# Reading a minibinder interface on chorismate mutase

The target is chorismate mutase from Methyloceanibacter, possibly a single domain of it: MATRAAQNCESMDDVRVEIDRIDEQMVDLICERFAYVDRAWQLKKSPADATVPWRIQQVIDKVRARAQKNNLPPELVEALWRQMIGWFIQYEEENLRKESKE

The starting binder has 94 residues: SDEEKLREAIDMIVAHIYYIAEKYGKEEGEEYLERYRSSEGDESYKEIADYYGLSEESKKELIKYFRSIDPKKFDKLMEIGKEIYENVFKGLFF

This is the structural model for those sequences.
């Protein structure tokens, strides 16, 4: 029912219940992000357009700054975002390749 | 400085064209250079200028730089792009 704050967990079962809840929310947000990635390739012209280096750097700068503000290691967040962005770029490239008949 | 930002923007684009040529072939890299040499690159210039914080004057110099490139010297440009990519950007473009 109600969530239990981290400092109030009295067992690993208490901790795991809350982590499982959070993991579900994280997947939901990734799904939402993915929907916009799915639209993005449709607005591009060729597979090479999937990689936009200045935009990648801009996104990484933003997530690192937010992590630092919240006392989360910026290098952790950067590693996670680079992995996710890399997969999404490959997804965009693959779809653009399939659409390119000309 | 504004001059340093302009240099960084130029280097990013040249390294990117090199990356495209290596990943997708010379012809794709040549097409991407041609995009920057034509009005098809205008939206990219706006985004790049915004990211680097270029003044309007420096943005005009950025555009002028690429529009002045002789496309027959593409291989020479790629030698420069390779050096920039390997020393500054390797691992950052994916």
């Amino acid at each position: 029912m109600a969530t239990r704050a981290a400092q109030n967990c009295e067992s690993m079962d208490d901790v795991r219940v809350e982590i499982d809840r959070i993991d579900e929310q994280m997947v939901d947000l990734i799904c939402e992000r993915f929907a916009y990635v799915d639209r993005a390739w449709q607005l591009k012209k060729s597979p090479a357009d999937a990689t936009v280096p200045w935009r990648i750097q801009q996104v990484i700068d933003k997530v690192r700054a937010r992590a630092q503000k919240n006392n989360l290691p910026p290098e952790l967040v950067e590693a996670l975002w680079r992995q996710m962005i890399g997969w999404f770029i490959q997804y965009e490239e693959e779809n653009l390749r399939k659409e390119s008949k000309e | 400085s504004d001059e340093e930002k302009l240099r960084e923007a130029i280097d990013m684009i040249v390294a990117h064209i090199y990356y495209i040529a290596e990943k997708y072939g010379k012809e794709e890299g040549e097409e991407y250079l041609e995009r920057y040499r034509s009005s098809e690159g205008d939206e990219s210039y706006k985004e790049i200028a915004d990211y680097y914080g270029l003044s309007e004057e420096s943005k005009k110099e950025l555009i002028k730089y690429f529009r002045s490139i002789d496309p027959k010297k593409f291989d020479k440009l790629m030698e420069i792009g390779k050096e920039i990519y390997e020393n500054v950007f390797k691992g950052l473009f994916f």

The site is mostly helical. On the target, Pro47, Ala48 and Asp49 lead through a short loop containing Thr51 to Pro53, Trp54, Gln57, Gln58 and Asp61, while Arg82, Gly86 and Glu93 lie further along the chain. The binder meets this surface with its first three helices and its C-terminal tail.

All structures and effects on binding here are computational predictions, not measurements. Each mutant is built on, and compared with, the best design so far, called the template. Residues belong to the binder unless labelled as the target's.

## The helices facing target Ala48 and Trp54

With Y24F/Y32W, the modelled interaction gets stronger. Phe24 gives up the tyrosine's contact with target Glu93, hydrogen bond included, but still rests against target Pro47 and Ala48. Trp32 trades a hydrogen bond to target Asp49 for packing against it, and keeps contact with target Ala48. Broad rings may suit this patch better than hydroxyls, though neither mutation is tested alone. Both enter the template.

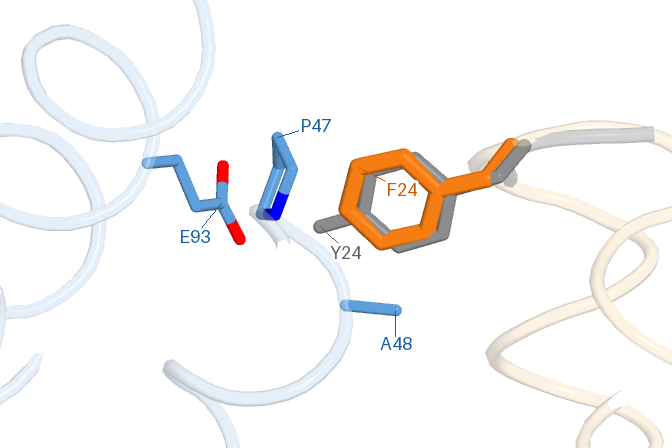
Y24F beside target Pro47, Ala48 and Glu93, with the old side chain gray, the new one orange and target residues blue. The close-ups each come from a single predicted structure, whose polar contacts are dashed; a bond that most other predictions lack is treated as absent in the text.

E31K/S44E brings a predicted gain. Position 31 makes no steady target contact before or after, and Glu44 lies against target Trp54 as the serine did. The longer side chain might cover more of that ring, but the contacts give no clear explanation. Both mutations are carried forward.

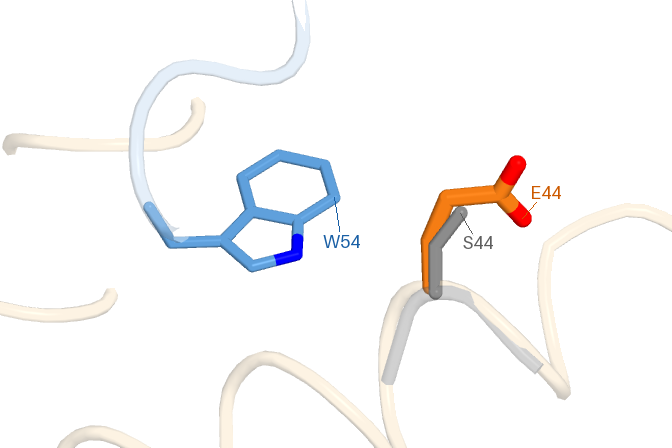
S44E next to target Trp54.

For I48V/G53N, computed binding goes down sharply. The smaller Val48 still touches target Trp54, and loop position 53 stays off the interface. Losing glycine's backbone freedom could strain the loop, a cost the contacts would not show.

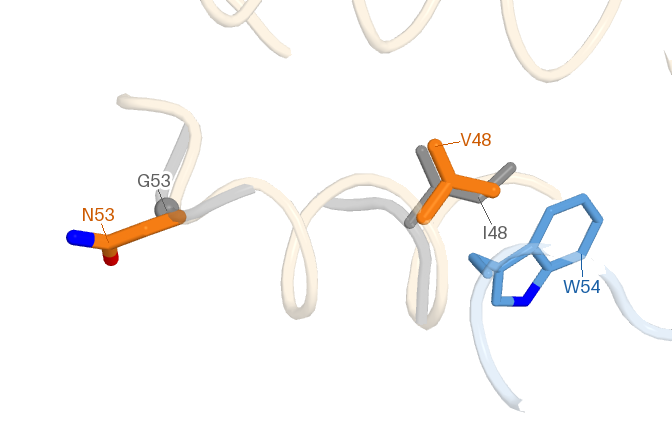
I48V/G53N with target Trp54.

M12R/R35Q is predicted to be very damaging, and the binder has no reliable placement. Met12 in the template lies across target Pro53 and Trp54, while Arg35 forms a salt bridge with target Asp49. Adding charge to a nonpolar contact or removing the ion pair could each be responsible.

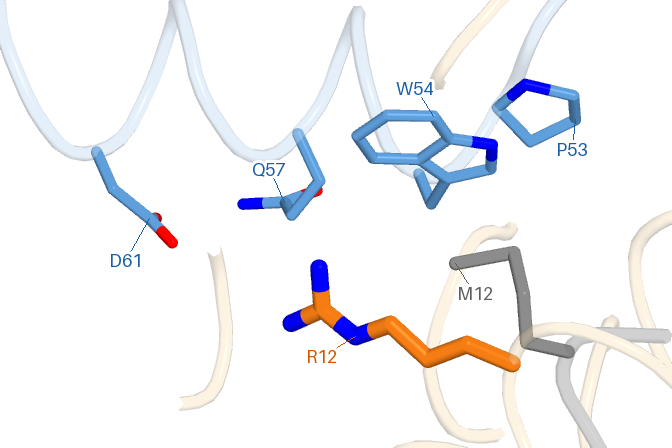
M12R among target Pro53, Trp54, Gln57 and Asp61.

## The tail and its neighbouring contacts

Predicted affinity is much lower for W32F/E44N/Y52H/F93Y. Phe32 no longer reaches target Asp49, Asn44 leaves target Trp54, and His52 loses a faint contact with target Gln57. Tyr93 adds target Thr51 to its contact with target Pro53, but Tyr51 loses its hydrogen bond to target Asp61. The smaller side chains may loosen the fit in several places.

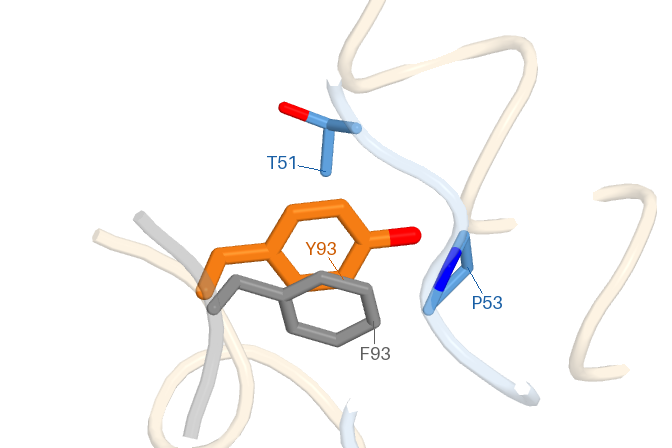
F93Y beside target Thr51 and Pro53.

F89I/L92K is predicted to be tolerated, with essentially no change, and the template stays as it is. Position 89 has no steady contact in either form, and Leu92 only grazes target Ile56, Gln57 and Arg82. Lys92 drops those contacts, which suggests they contribute little.

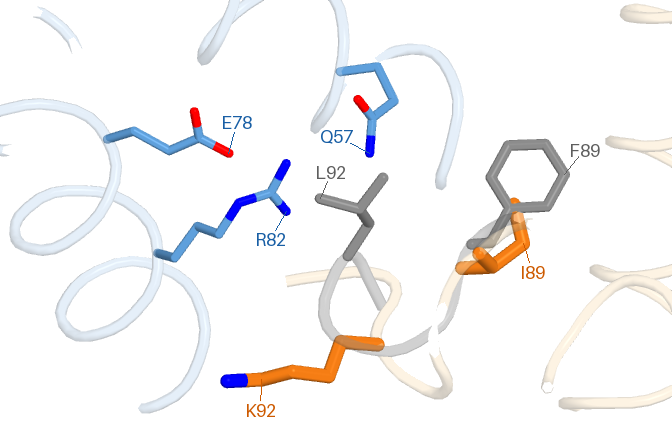
L92K and F89I near target Gln57, Glu78 and Arg82.

Y51A/F93I gives a large predicted loss. Tyr51 lies along target Gln57 and Gln58 and hydrogen-bonds to target Asp61, whereas alanine touches only target Trp54. Ile93 contacts target Thr51 instead of the target Pro53 that phenylalanine covered. Removing either ring could be costly, since flat aromatics pack well against both proline and glutamine.

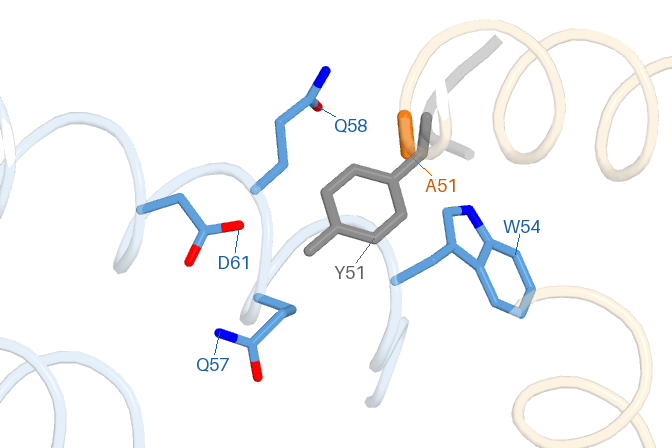
Y51A with target Trp54, Gln57, Gln58 and Asp61.

Under E47Y/G91A, the modelled interaction gets much weaker, leaving the binding arrangement uncertain. Glu47 both packs against and hydrogen-bonds to target Trp54, and a bulky tyrosine may not reproduce that geometry. Gly91 only brushes target Arg82, but alanine could restrict how the tail bends.

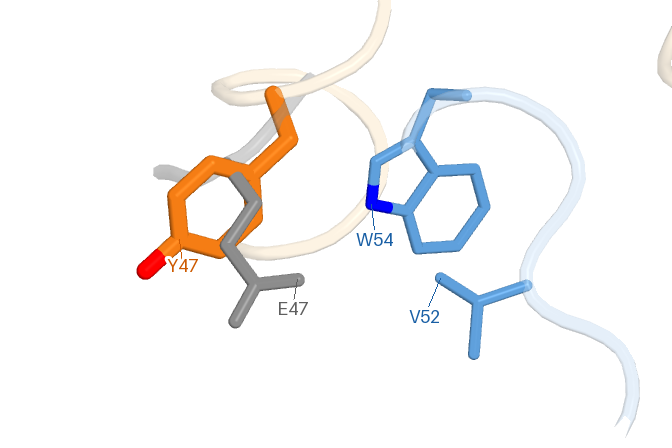
E47Y near target Val52 and Trp54.

M12Q/H16I/K23Y/W32V sends computed binding far down, with no dependable model of the complex. In the template, Met12 and His16 cover target Pro53 and Trp54, and His16 hydrogen-bonds to the backbone of target Thr51, which an isoleucine side chain cannot do. The mutant also removes the Lys23 salt bridge to target Glu93 and the Trp32 ring over target Ala48 and Asp49, so no single cause stands out.

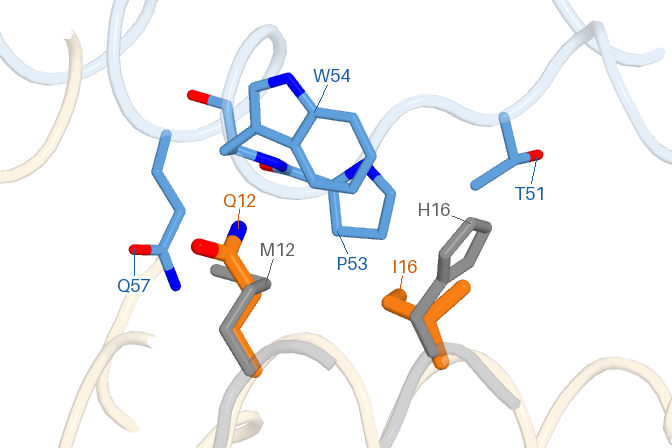
H16I and M12Q, laid onto the earlier design's pose, with target Thr51, Pro53, Trp54 and Gln57.

M12E/W32M/E47K/F94Q is predicted to be highly damaging, and its position on the target is unresolved. Glu12 brings charge to a nonpolar contact, Met32 lacks the broad ring, and Lys47 cannot accept a hydrogen bond from target Trp54. Gln94 replaces a phenylalanine that touches target Ile56, Arg82, Ile85, Gly86 and Ile89. These effects cannot be separated here.

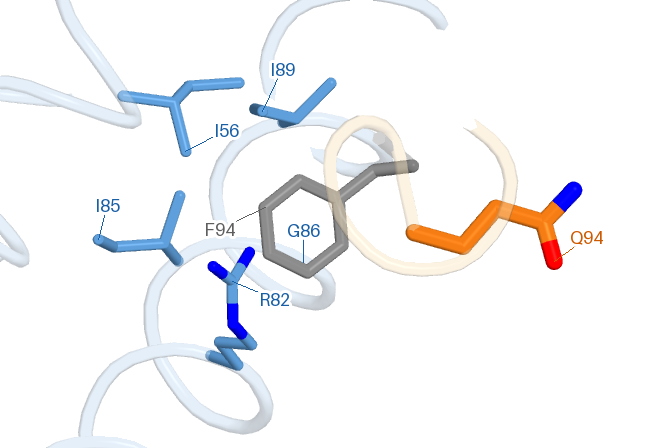
F94Q with target Ile56, Arg82, Ile85, Gly86 and Ile89.

With R35D/Y36W/E44L/L92I, predicted affinity is far lower, and no trustworthy arrangement emerges. Asp35 replaces the salt-bridge partner of target Asp49 with a like charge, so repulsion is plausible. Positions 36 and 44 also alter the surroundings of target Trp54, while Ile92 replaces a leucine with only light contacts.

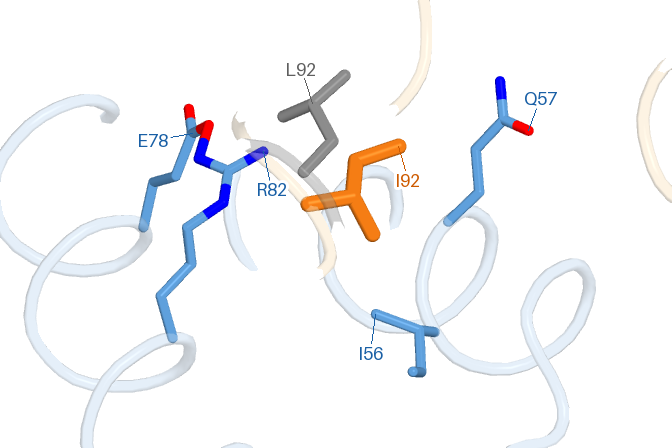
L92I near target Ile56, Gln57, Glu78 and Arg82.

I48V/K73N/V88K/F94Q is predicted to be advantageous. Val48 keeps the contact with target Trp54, positions 73 and 88 stay off the interface, and Gln94 touches only target Gly86. The contacts do not explain the gain, but the extensive packing of Phe94 appears dispensable here. I48V and F94Q each appeared in an earlier predicted loss, so the accompanying mutations evidently matter. All four join the template.

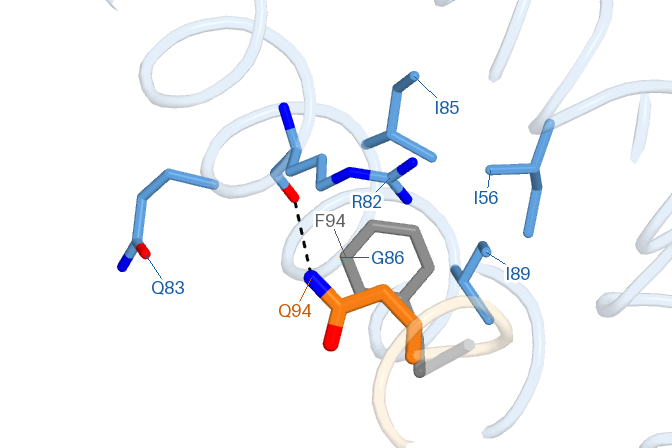
F94Q beside target Ile56, Arg82, Gln83, Ile85, Gly86 and Ile89.

## Around target Trp54, Asp61 and Glu93

Computed binding goes down with E28D/Y51H. The shorter Asp28 loses the glutamate's contact with target Ala48. His51 keeps the tyrosine's packing on target Trp54, Gln57 and Gln58 and its hydrogen bond to target Gln57, but not the bond to target Asp61. Reach may matter at either position.

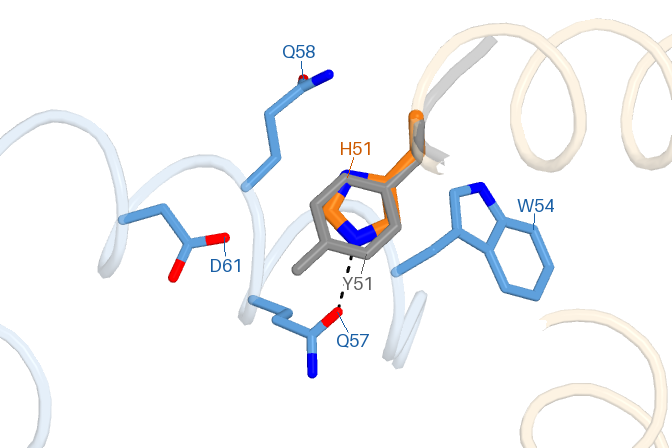
Y51H with target Trp54, Gln57, Gln58 and Asp61.

For F24L/Y36R, the modelled interaction gets considerably weaker. Leu24 touches target Pro47, Ala48 and Glu93, just as Phe24 does in this template, while Arg36 loses the tyrosine's slight contact with target Trp54. Met12 and His16 also come away from that tryptophan, and Glu44 sits close to the like-charged target Asp49. The two rings may help set how the helices lie on the site.

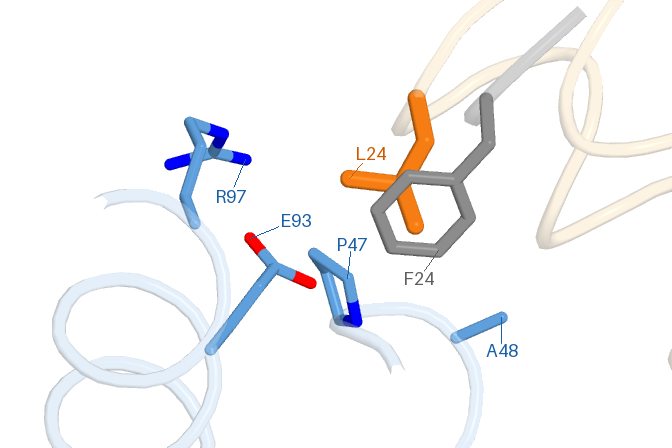
F24L with target Pro47, Ala48, Glu93 and Arg97.

V48I/G81V produces a steep predicted loss. Ile48 packs against target Trp54 as it did in earlier templates, so suspicion falls on Val81, which makes no steady target contact but could crowd the binder's own fold. In the tail, Leu92 gains packing but loses its backbone hydrogen bond to target Arg82.

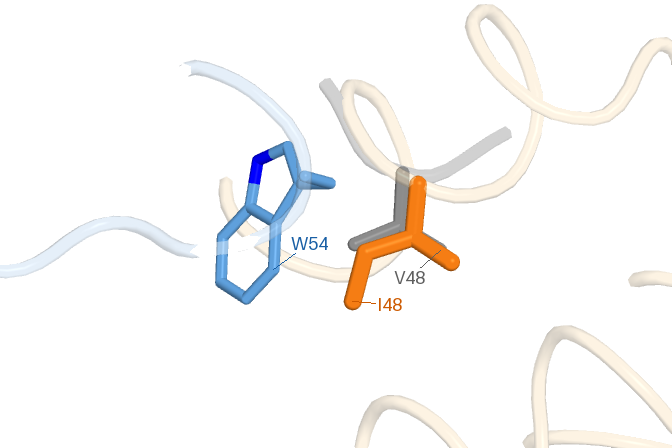
V48I next to target Trp54.

Predicted affinity is lower with K23Y/D50H. Tyr23 loses the lysine's salt bridge to target Glu93 and finds no replacement, while His50 gains only a glancing contact with target Gln58. The missing ion pair is a plausible cause, although the Leu92 backbone bond to target Arg82 also disappears.

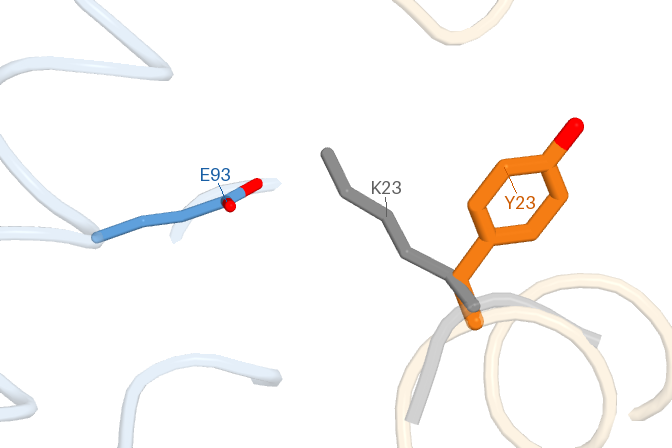
K23Y near target Glu93.

V48G/F89M is predicted to be severely damaging. Gly48 scarcely reaches target Trp54, Met12 and His16 lose that ring too, and Met89 gives up a faint contact with target Gln57. Glycine probably leaves a gap beside the tryptophan and may also destabilize the third helix.

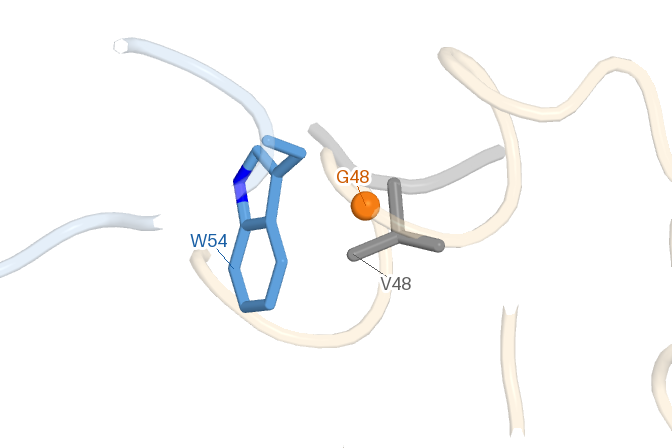
V48G beside target Trp54.

With Y51R/F89Q, computed binding goes down a long way. Arg51 keeps the tyrosine's packing partners and forms a salt bridge with target Asp61, but loses the hydrogen bond to target Gln57. Gln89 has no steady contact, and the backbone bond to target Arg82 moves from Leu92 to Gly91. A flexible arginine may replace a rigid ring poorly, or a polar residue at 89 may unsettle the tail.

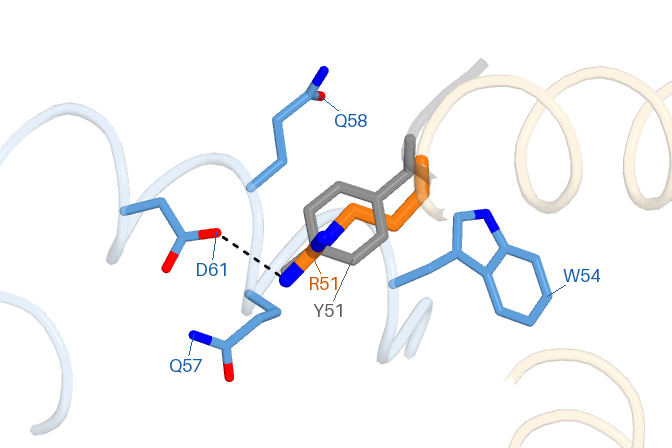
Y51R with target Trp54, Gln57, Gln58 and Asp61.

## What the site asks of a binder

The best design is the template formed by I48V/K73N/V88K/F94Q, which also carries Y24F/Y32W and E31K/S44E. Its interface is confidently modelled, and its predicted binding is far stronger than that of the starting binder.

Its sequence is: SDEEKLREAIDMIVAHIYYIAEKFGKEEGEKWLERYRSSEGDEEYKEVADYYGLSEESKKELIKYFRSIDPKNFDKLMEIGKEIYENKFKGLFQ

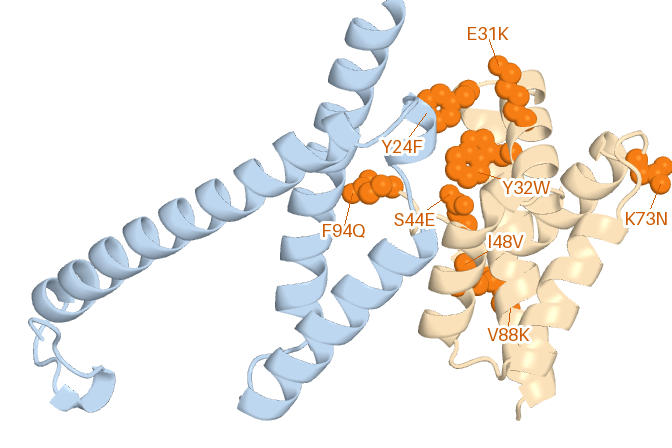
The final complex, with the target pale blue, the binder pale orange and side chains that differ from the start as orange spheres.

Because mutations always come in groups, preferences at single positions remain inferences. The predictions favor a close fit around target Pro53 and Trp54, supplied by Met12, His16, Glu44, a small branched hydrophobe at 48 and an aromatic ring at 93. They favor polar groups with the reach to meet specific partners: His16 to the backbone of target Thr51, Glu47 to target Trp54, Tyr51 to target Gln57 and Asp61, and Lys23 to target Glu93. Over target Pro47, Ala48 and Asp49, they favor the rings of Phe24 and Trp32 alongside Glu28.

The tail appears to accept polar side chains at 92 and 94, although the best design keeps Leu92 and its backbone bond to target Arg82. The predictions argue against charged or polar replacements for Met12, negative charge facing target Asp49, glycine at 48, and replacing the rings at 24, 32 or 51. They also suggest leaving Gly53, Gly81 and Gly91 alone, since a residue with little or no target contact may still hold the binder in shape.